# Substitutions in an antibody Fv against a Spirulina NfeD-like protein

The target is the NfeD-like C-terminal domain-containing protein from Spirulina: MFNRNRQPSPRQFLNPWQGIATVYQTIHPNHPGRIYFQDSYWKAIAQNNQTIPSGATVEVLGRQGIELIVRQR

The starting heavy and light chains, each numbered sequentially, are: VH: QVQLVQSGGGLVKPGGSLRLSCAASGFTISRSRLSWIRQAPGKGLEWVSDIDASDGDTEYADFVKGRLTISRDNVKNSMYLHMNSLRVEDTAVYYCARDKLGYFVWGQGTLVTVSA VL: EIVMTQSPGTLSLSPGETATLSCRASQMANTLLFAWYQQRRGQAPRLLIYGASNRYTDTPDRFRGSGSGTDFILTISRLEPEDFAVYYCQYVKNAITTFGQGTKLEIK

The two are predicted to dock like this:
Amino acid sequence: MFNRNRQPSPRQFLNPWQGIATVYQTIHPNHPGRIYFQDSYWKAIAQNNQTIPSGATVEVLGRQGIELIVRQR
Amino acid sequence: QVQLVQSGGGLVKPGGSLRLSCAASGFTISRSRLSWIRQAPGKGLEWVSDIDASDGDTEYADFVKGRLTISRDNVKNSMYLHMNSLRVEDTAVYYCARDKLGYFVWGQGTLVTVSA
Amino acid sequence: EIVMTQSPGTLSLSPGETATLSCRASQMANTLLFAWYQQRRGQAPRLLIYGASNRYTDTPDRFRGSGSGTDFILTISRLEPEDFAVYYCQYVKNAITTFGQGTKLEIK
């Protein structure tokens, strides 16, 4: 919640958007999927722009606009 | 207490229309996925449609063929199933459900009967 | 597209016995996205087991879920009269929900 960054980015929100999530709908290159994170559903894109299949466990790294940025574990 | 209270069912003739309603309490639908599931008399469960209430994104089963349309109203904390061009085979109990990571918490069900 | 196949279709047992219900997925399934439901006659389905093995609120401890991969089992020990109902498995793949066809547990 607290903004500790010294370089706020309008494209990303830091720090309540970190943690572990489950992919509900497959994430594709250039096409957001959906993840279940913190008891809610979110659109998500892969940090490396690769496919992450439904059912995978991902790490949420941050937010860019209305999408969360994730990395497959 | 999480509840889904359904209304809007009834008897209609083939070709008719109905709107089913599902009112949520105990949670705010705006970050939820909500689904419709139906069950014909003596038959199993058949998933119909769902909606992500945050952005209105929808999915439909193939058999729907554009005749059934899901919608939501986040202000009223409610979801709807708009049913058009109804056929006798659409006769079923229709359930709304909250989707939590691929499992459902169900409303009480609403009977739709399509009969000449 | 994933298919969930339940067996047996009907299981006839007496109170006090143990029921074993099977659900087979046509593809490898993530246990986190697998659930079991009970439907008593005239009622809405209710969630029994989520994440393949976790009992939902108010699910008695005689209900146990197990399995992984393609094979999932619901075991109901010390059957009570209210346990004679229809049971459905469910899986979600890529935002598409699929139910098994159901197993009817009836009094012998």

All structures and outcomes here are computed predictions, and none has been measured experimentally.

1. Light N94L replaces a CDR-L3 asparagine that hydrogen-bonds to the side chain and backbone of target T26 and, through its own backbone, to target S54. Carrying N94L, the modelled complex appears far less stable than the running best, here the starting design. No reliable pose emerges, probably because leucine's side chain cannot hydrogen-bond to this polar loop. The substitution is dropped.

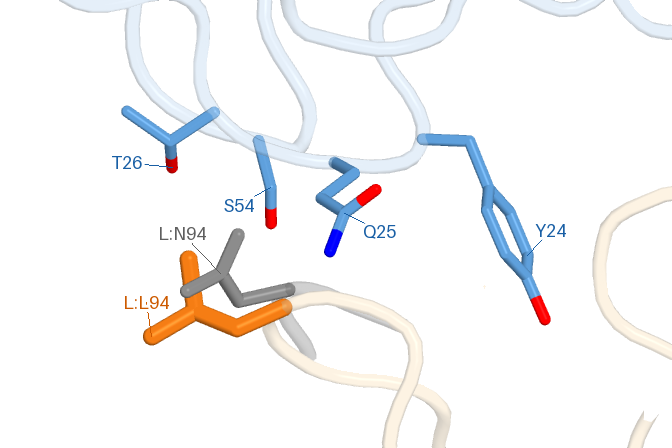
Light N94L, laid onto the earlier pose, with the old side chain gray, the new one orange and target Y24, Q25, T26 and S54 blue. These views use one predicted model apiece and draw its polar contacts as dashes; the discussion ignores those that don't recur across predictions.

2. Heavy D55N alters a CDR-H2 aspartate salt-bridged to target R34 and K43, while light N94Q lengthens the partner of target T26. Our calculations indicate that the pair strongly disfavors complex formation, leaving the binding geometry uncertain. Lost charge or an overlong amide could be responsible, and neither substitution is kept.

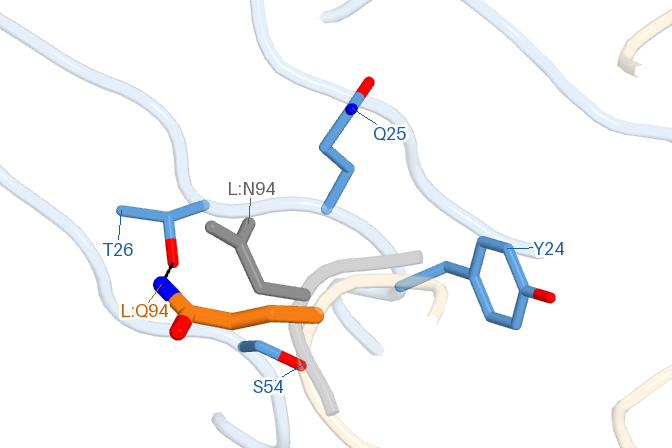
Light N94Q near target Y24, Q25, T26 and S54.

3. Heavy G102I adds a side chain to a CDR-H3 glycine that only grazes target Y41. Predicted binding under G102I is severely impaired, and the model cannot place the antibody with confidence. Branched isoleucine may crowd the loop or forbid a backbone shape that glycine allows. Glycine stays.

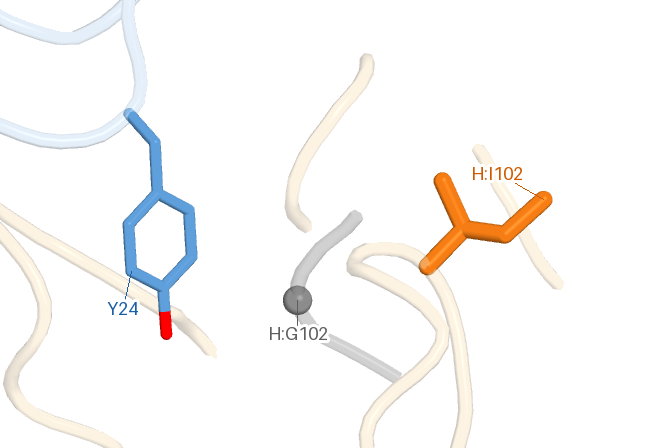
Heavy G102I, laid onto the earlier pose, near target Y24.

4. Heavy R33K changes a CDR-H1 arginine lying against target Y24 and Y41, close to the like-charged target R34. It comes with heavy L101F, where the CDR-H3 leucine rests on target T22 and Y36 and makes a backbone hydrogen bond to target Y41. Judged against the running best, the pair confers greatly diminished predicted binding, with no dependable pose. Lysine lacks arginine's flat guanidinium and phenylalanine may be too bulky, but their effects cannot be separated. Both are discarded.

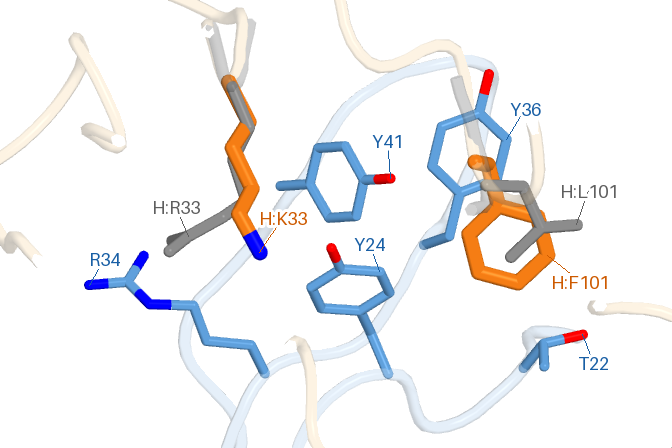
Heavy L101F and R33K, laid onto the earlier pose, among target T22, Y24, R34, Y36 and Y41.

5. Light N94D puts an acid in place of the amide that bonds to target T26. Swapped into the running best, it boosts predicted binding. Aspartate keeps the hydrogen bonds to target T26 and S54 and now also packs against that serine. It probably preserves asparagine's fit while accepting hydrogen bonds more strongly. This mutant becomes the running best.

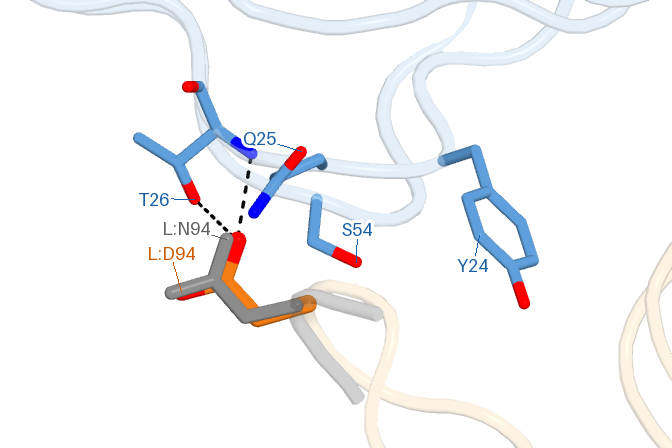
Light N94D near target Y24, Q25, T26 and S54.

6. Heavy D99R reverses the charge of a CDR-H3 residue hydrogen-bonded to target Y24. Carrying D99R, the modelled complex appears more stable than the running best. Arginine retains that bond and lies against target Y24 and Y41. Heavy R33 and D50 gain hydrogen bonds to target Y24, and the backbone bond to target Y41 passes from heavy L101 to K100. Arginine suits aromatic surfaces, but with so much rearranged the cause is unclear. D99R is carried forward.

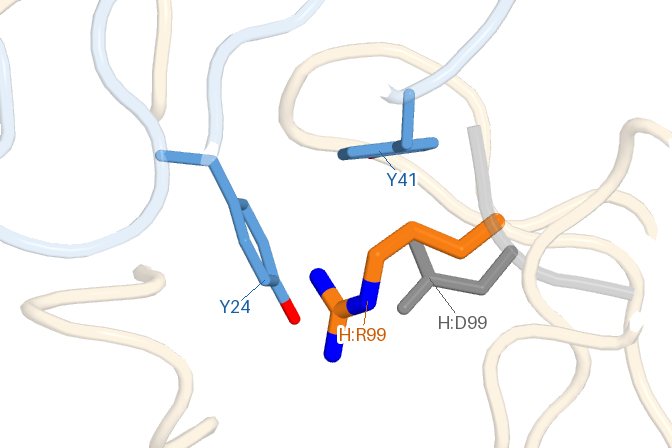
Heavy D99R beside target Y24 and Y41.

7. Light D94G removes the side chain that contacts target T26 and S54. Our calculations indicate that it strongly disfavors complex formation, and no trustworthy pose is found. Glycine cannot supply the side-chain hydrogen bonds and may also loosen the loop. Aspartate is retained.

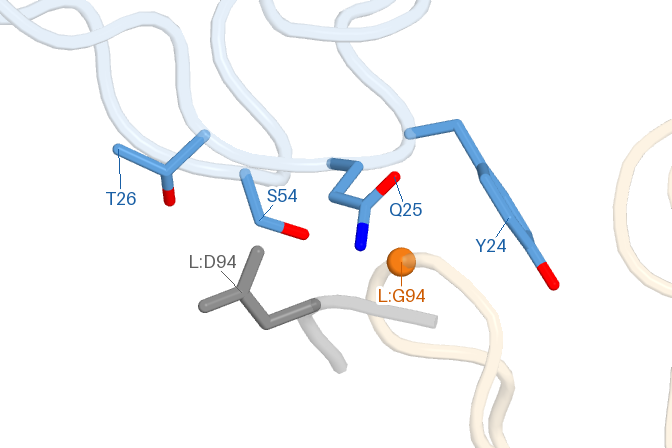
Light D94G, laid onto the earlier pose, near target Y24, Q25, T26 and S54.

8. Heavy R99I replaces the arginine that bonds to target Y24 and packs against it and target Y41. Predicted binding under R99I is roughly preserved. Yet isoleucine only brushes those tyrosines, and heavy R33 and D50 lose their bonds to target Y24. The contacts do not explain this tolerance, which suggests that neither the positive charge nor these bonds are essential. The running best keeps arginine.

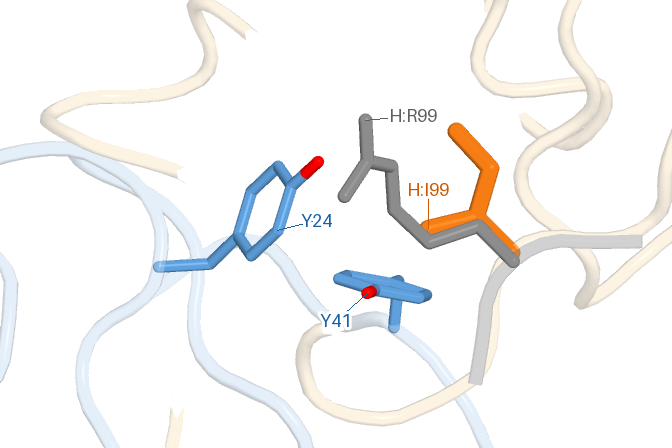
Heavy R99I beside target Y24 and Y41.

9. Light D94Y exchanges the small acid at target T26 and S54 for an aromatic ring. Judged against the running best, it confers much weaker predicted binding, without a credible pose. Tyrosine can hydrogen-bond, but its hydroxyl probably reaches too far and its ring needs too much room. It is set aside.

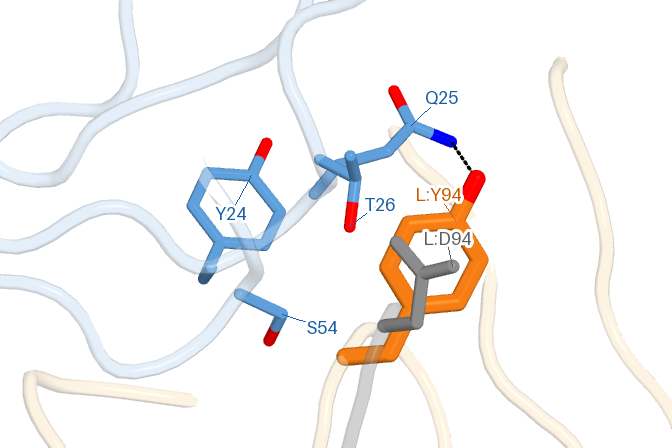
Light D94Y near target Y24, Q25, T26 and S54.

10. Heavy L101V shortens the leucine resting on target T22 and Y36, while light D94Y again replaces the partner of target T26. Swapped into the running best, the pair severely impairs predicted binding and leaves the pose unresolved. D94Y does this alone, so the mutant says little about valine. Neither is adopted.

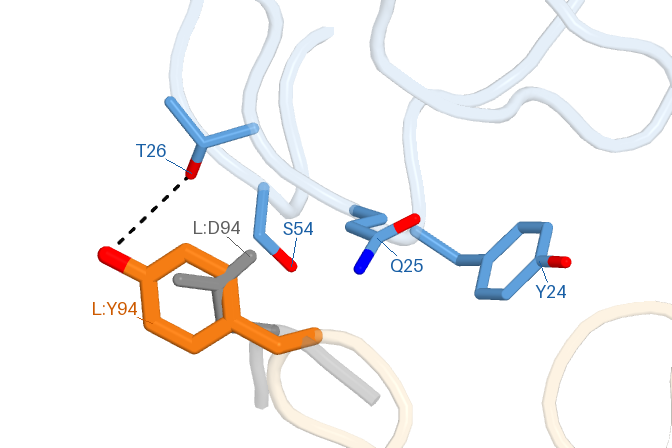
Light D94Y near target Y24, Q25, T26 and S54.

11. Light V92Q makes a polar residue of the CDR-L3 valine that sits against target Y24. Carrying V92Q, the modelled complex appears far less stable than the running best, with no well-defined arrangement. A compact nonpolar group probably suits the tyrosine ring better than a longer amide that needs hydrogen-bond partners. Valine remains.

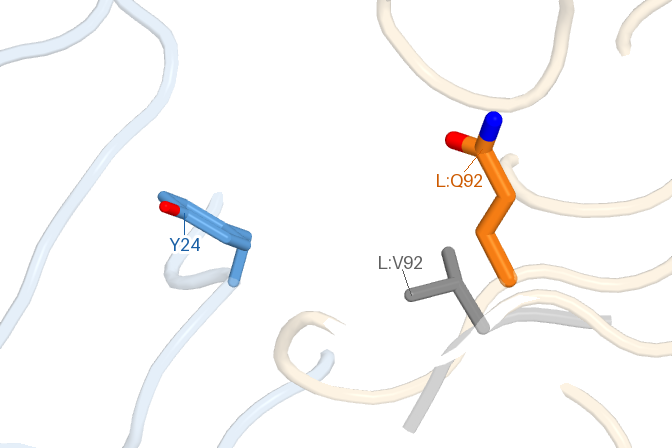
Light V92Q beside target Y24.

12. Heavy D52E, D55Q and D57Y alter CDR-H2 aspartates that each form a salt bridge with target R34. Our calculations indicate that together they disfavor complex formation. Heavy E52 keeps its bridge, but heavy Q55 and Y57 only skim target R34. Heavy R31 gains packing against target S40, while heavy R33 loses its bond to target Y24. Thinning the negative charge around target R34 is the likely cost, though no substitution is isolated. None is kept.

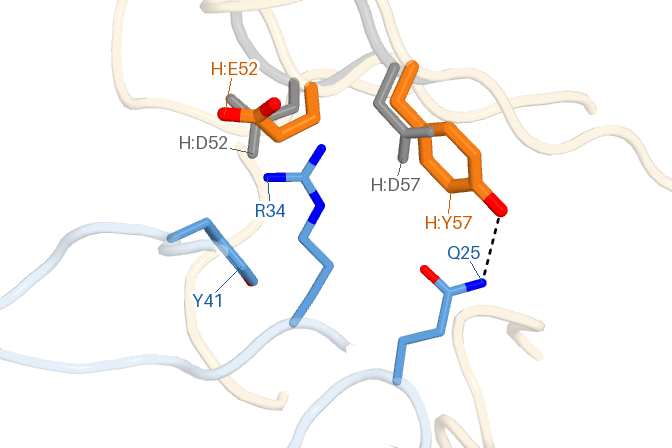
Heavy D57Y and D52E near target Q25, R34 and Y41.

13. Heavy R99H places an imidazole where arginine meets target Y24 and Y41. Predicted binding under R99H is impaired. Histidine still bonds to and packs against target Y24, but no longer packs against target Y41. Heavy R33 loses its bond to target Y24, and heavy D55 regains a salt bridge with target K43. Since isoleucine is tolerated with even less contact, these losses do not explain the result. Arginine stays.

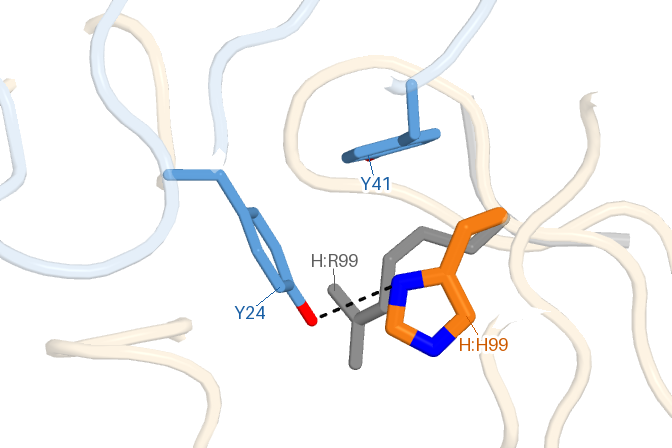
Heavy R99H beside target Y24 and Y41.

14. Light L33F, K93N and A95G arrive together. In CDR-L1, light L33 grazes target T22 and G55. In CDR-L3, light K93 brushes target S54, and light A95 rests on target Y24 and Q25, with a backbone-to-backbone bond to the tyrosine. Judged against the running best, the trio confers improved predicted binding. Light F33 now packs against target Y24 and G55, light N93 has no lasting contact, and light G95 makes only faint ones, without the backbone bond. Hydrogen bonds also disappear from heavy R33 to target Y24, light N30 to target G55, and light D94 to target S54. The new aromatic packing may outweigh these losses, but no substitution can be credited alone. All three are carried forward.

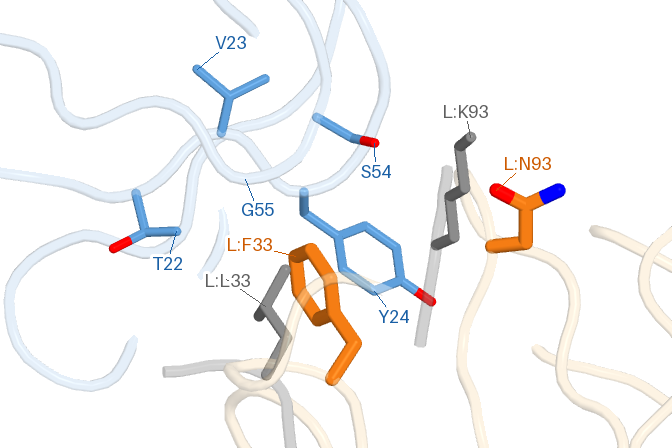
Light L33F and K93N near target T22, V23, Y24, S54 and G55.

15. Heavy R98K changes a CDR-H3 arginine salt-bridged to target D39, and light L32I reshapes a CDR-L1 leucine in slight contact with target T22 and G55. Swapped into the running best, the pair boosts predicted binding. Lysine maintains the bridge, and isoleucine settles against target T22. Branching nearer the backbone may improve that fit, although either substitution could be responsible. Both are kept.

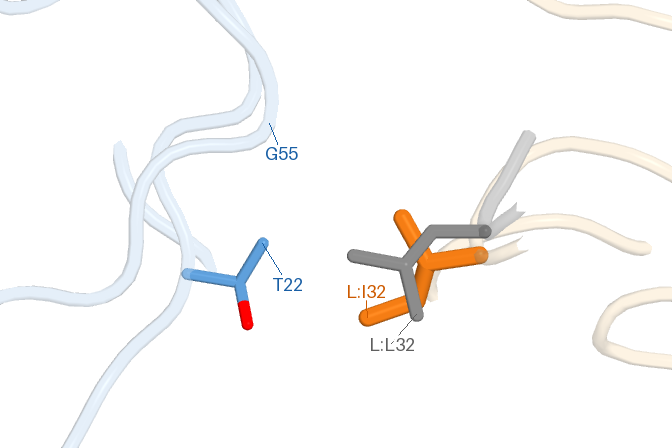
Light L32I near target T22 and G55.

The best design overall carries heavy R98K and D99R with light L32I, L33F, K93N, N94D and A95G. It is predicted to bind far better than the start, with a confidently modelled interface: VH: QVQLVQSGGGLVKPGGSLRLSCAASGFTISRSRLSWIRQAPGKGLEWVSDIDASDGDTEYADFVKGRLTISRDNVKNSMYLHMNSLRVEDTAVYYCAKRKLGYFVWGQGTLVTVSA VL: EIVMTQSPGTLSLSPGETATLSCRASQMANTIFFAWYQQRRGQAPRLLIYGASNRYTDTPDRFRGSGSGTDFILTISRLEPEDFAVYYCQYVNDGITTFGQGTKLEIK

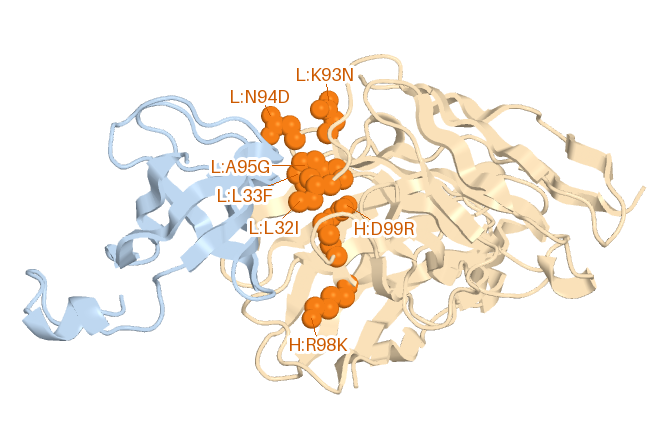
The final complex, with the target pale blue, the binder pale orange and side chains that differ from the start as orange spheres.

The predictions favor a binder that covers the target's exposed strands with close packing. Target Y24 is central, met by heavy R33 and R99 and light F33 and V92. Heavy L101 covers target T22 and Y36, light I32 adds to the packing on that threonine, and heavy R31 lies against target W42. Heavy 99 does about equally well with arginine or isoleucine, and less well with histidine.

Around this patch, the models favor matched polar groups: acids at heavy 52, 55 and 57 for target R34, and bases at heavy 98 and 100 for target D39. Target T26 calls for a short hydrogen-bonding side chain at light 94, with aspartate preferred over asparagine.

The predictions argue against leucine, glycine or tyrosine at light 94, glutamine at light 92, and isoleucine in place of heavy G102. Stripping acids from CDR-H2 and combining heavy R33K with L101F also look unfavorable, though that evidence comes only from grouped substitutions.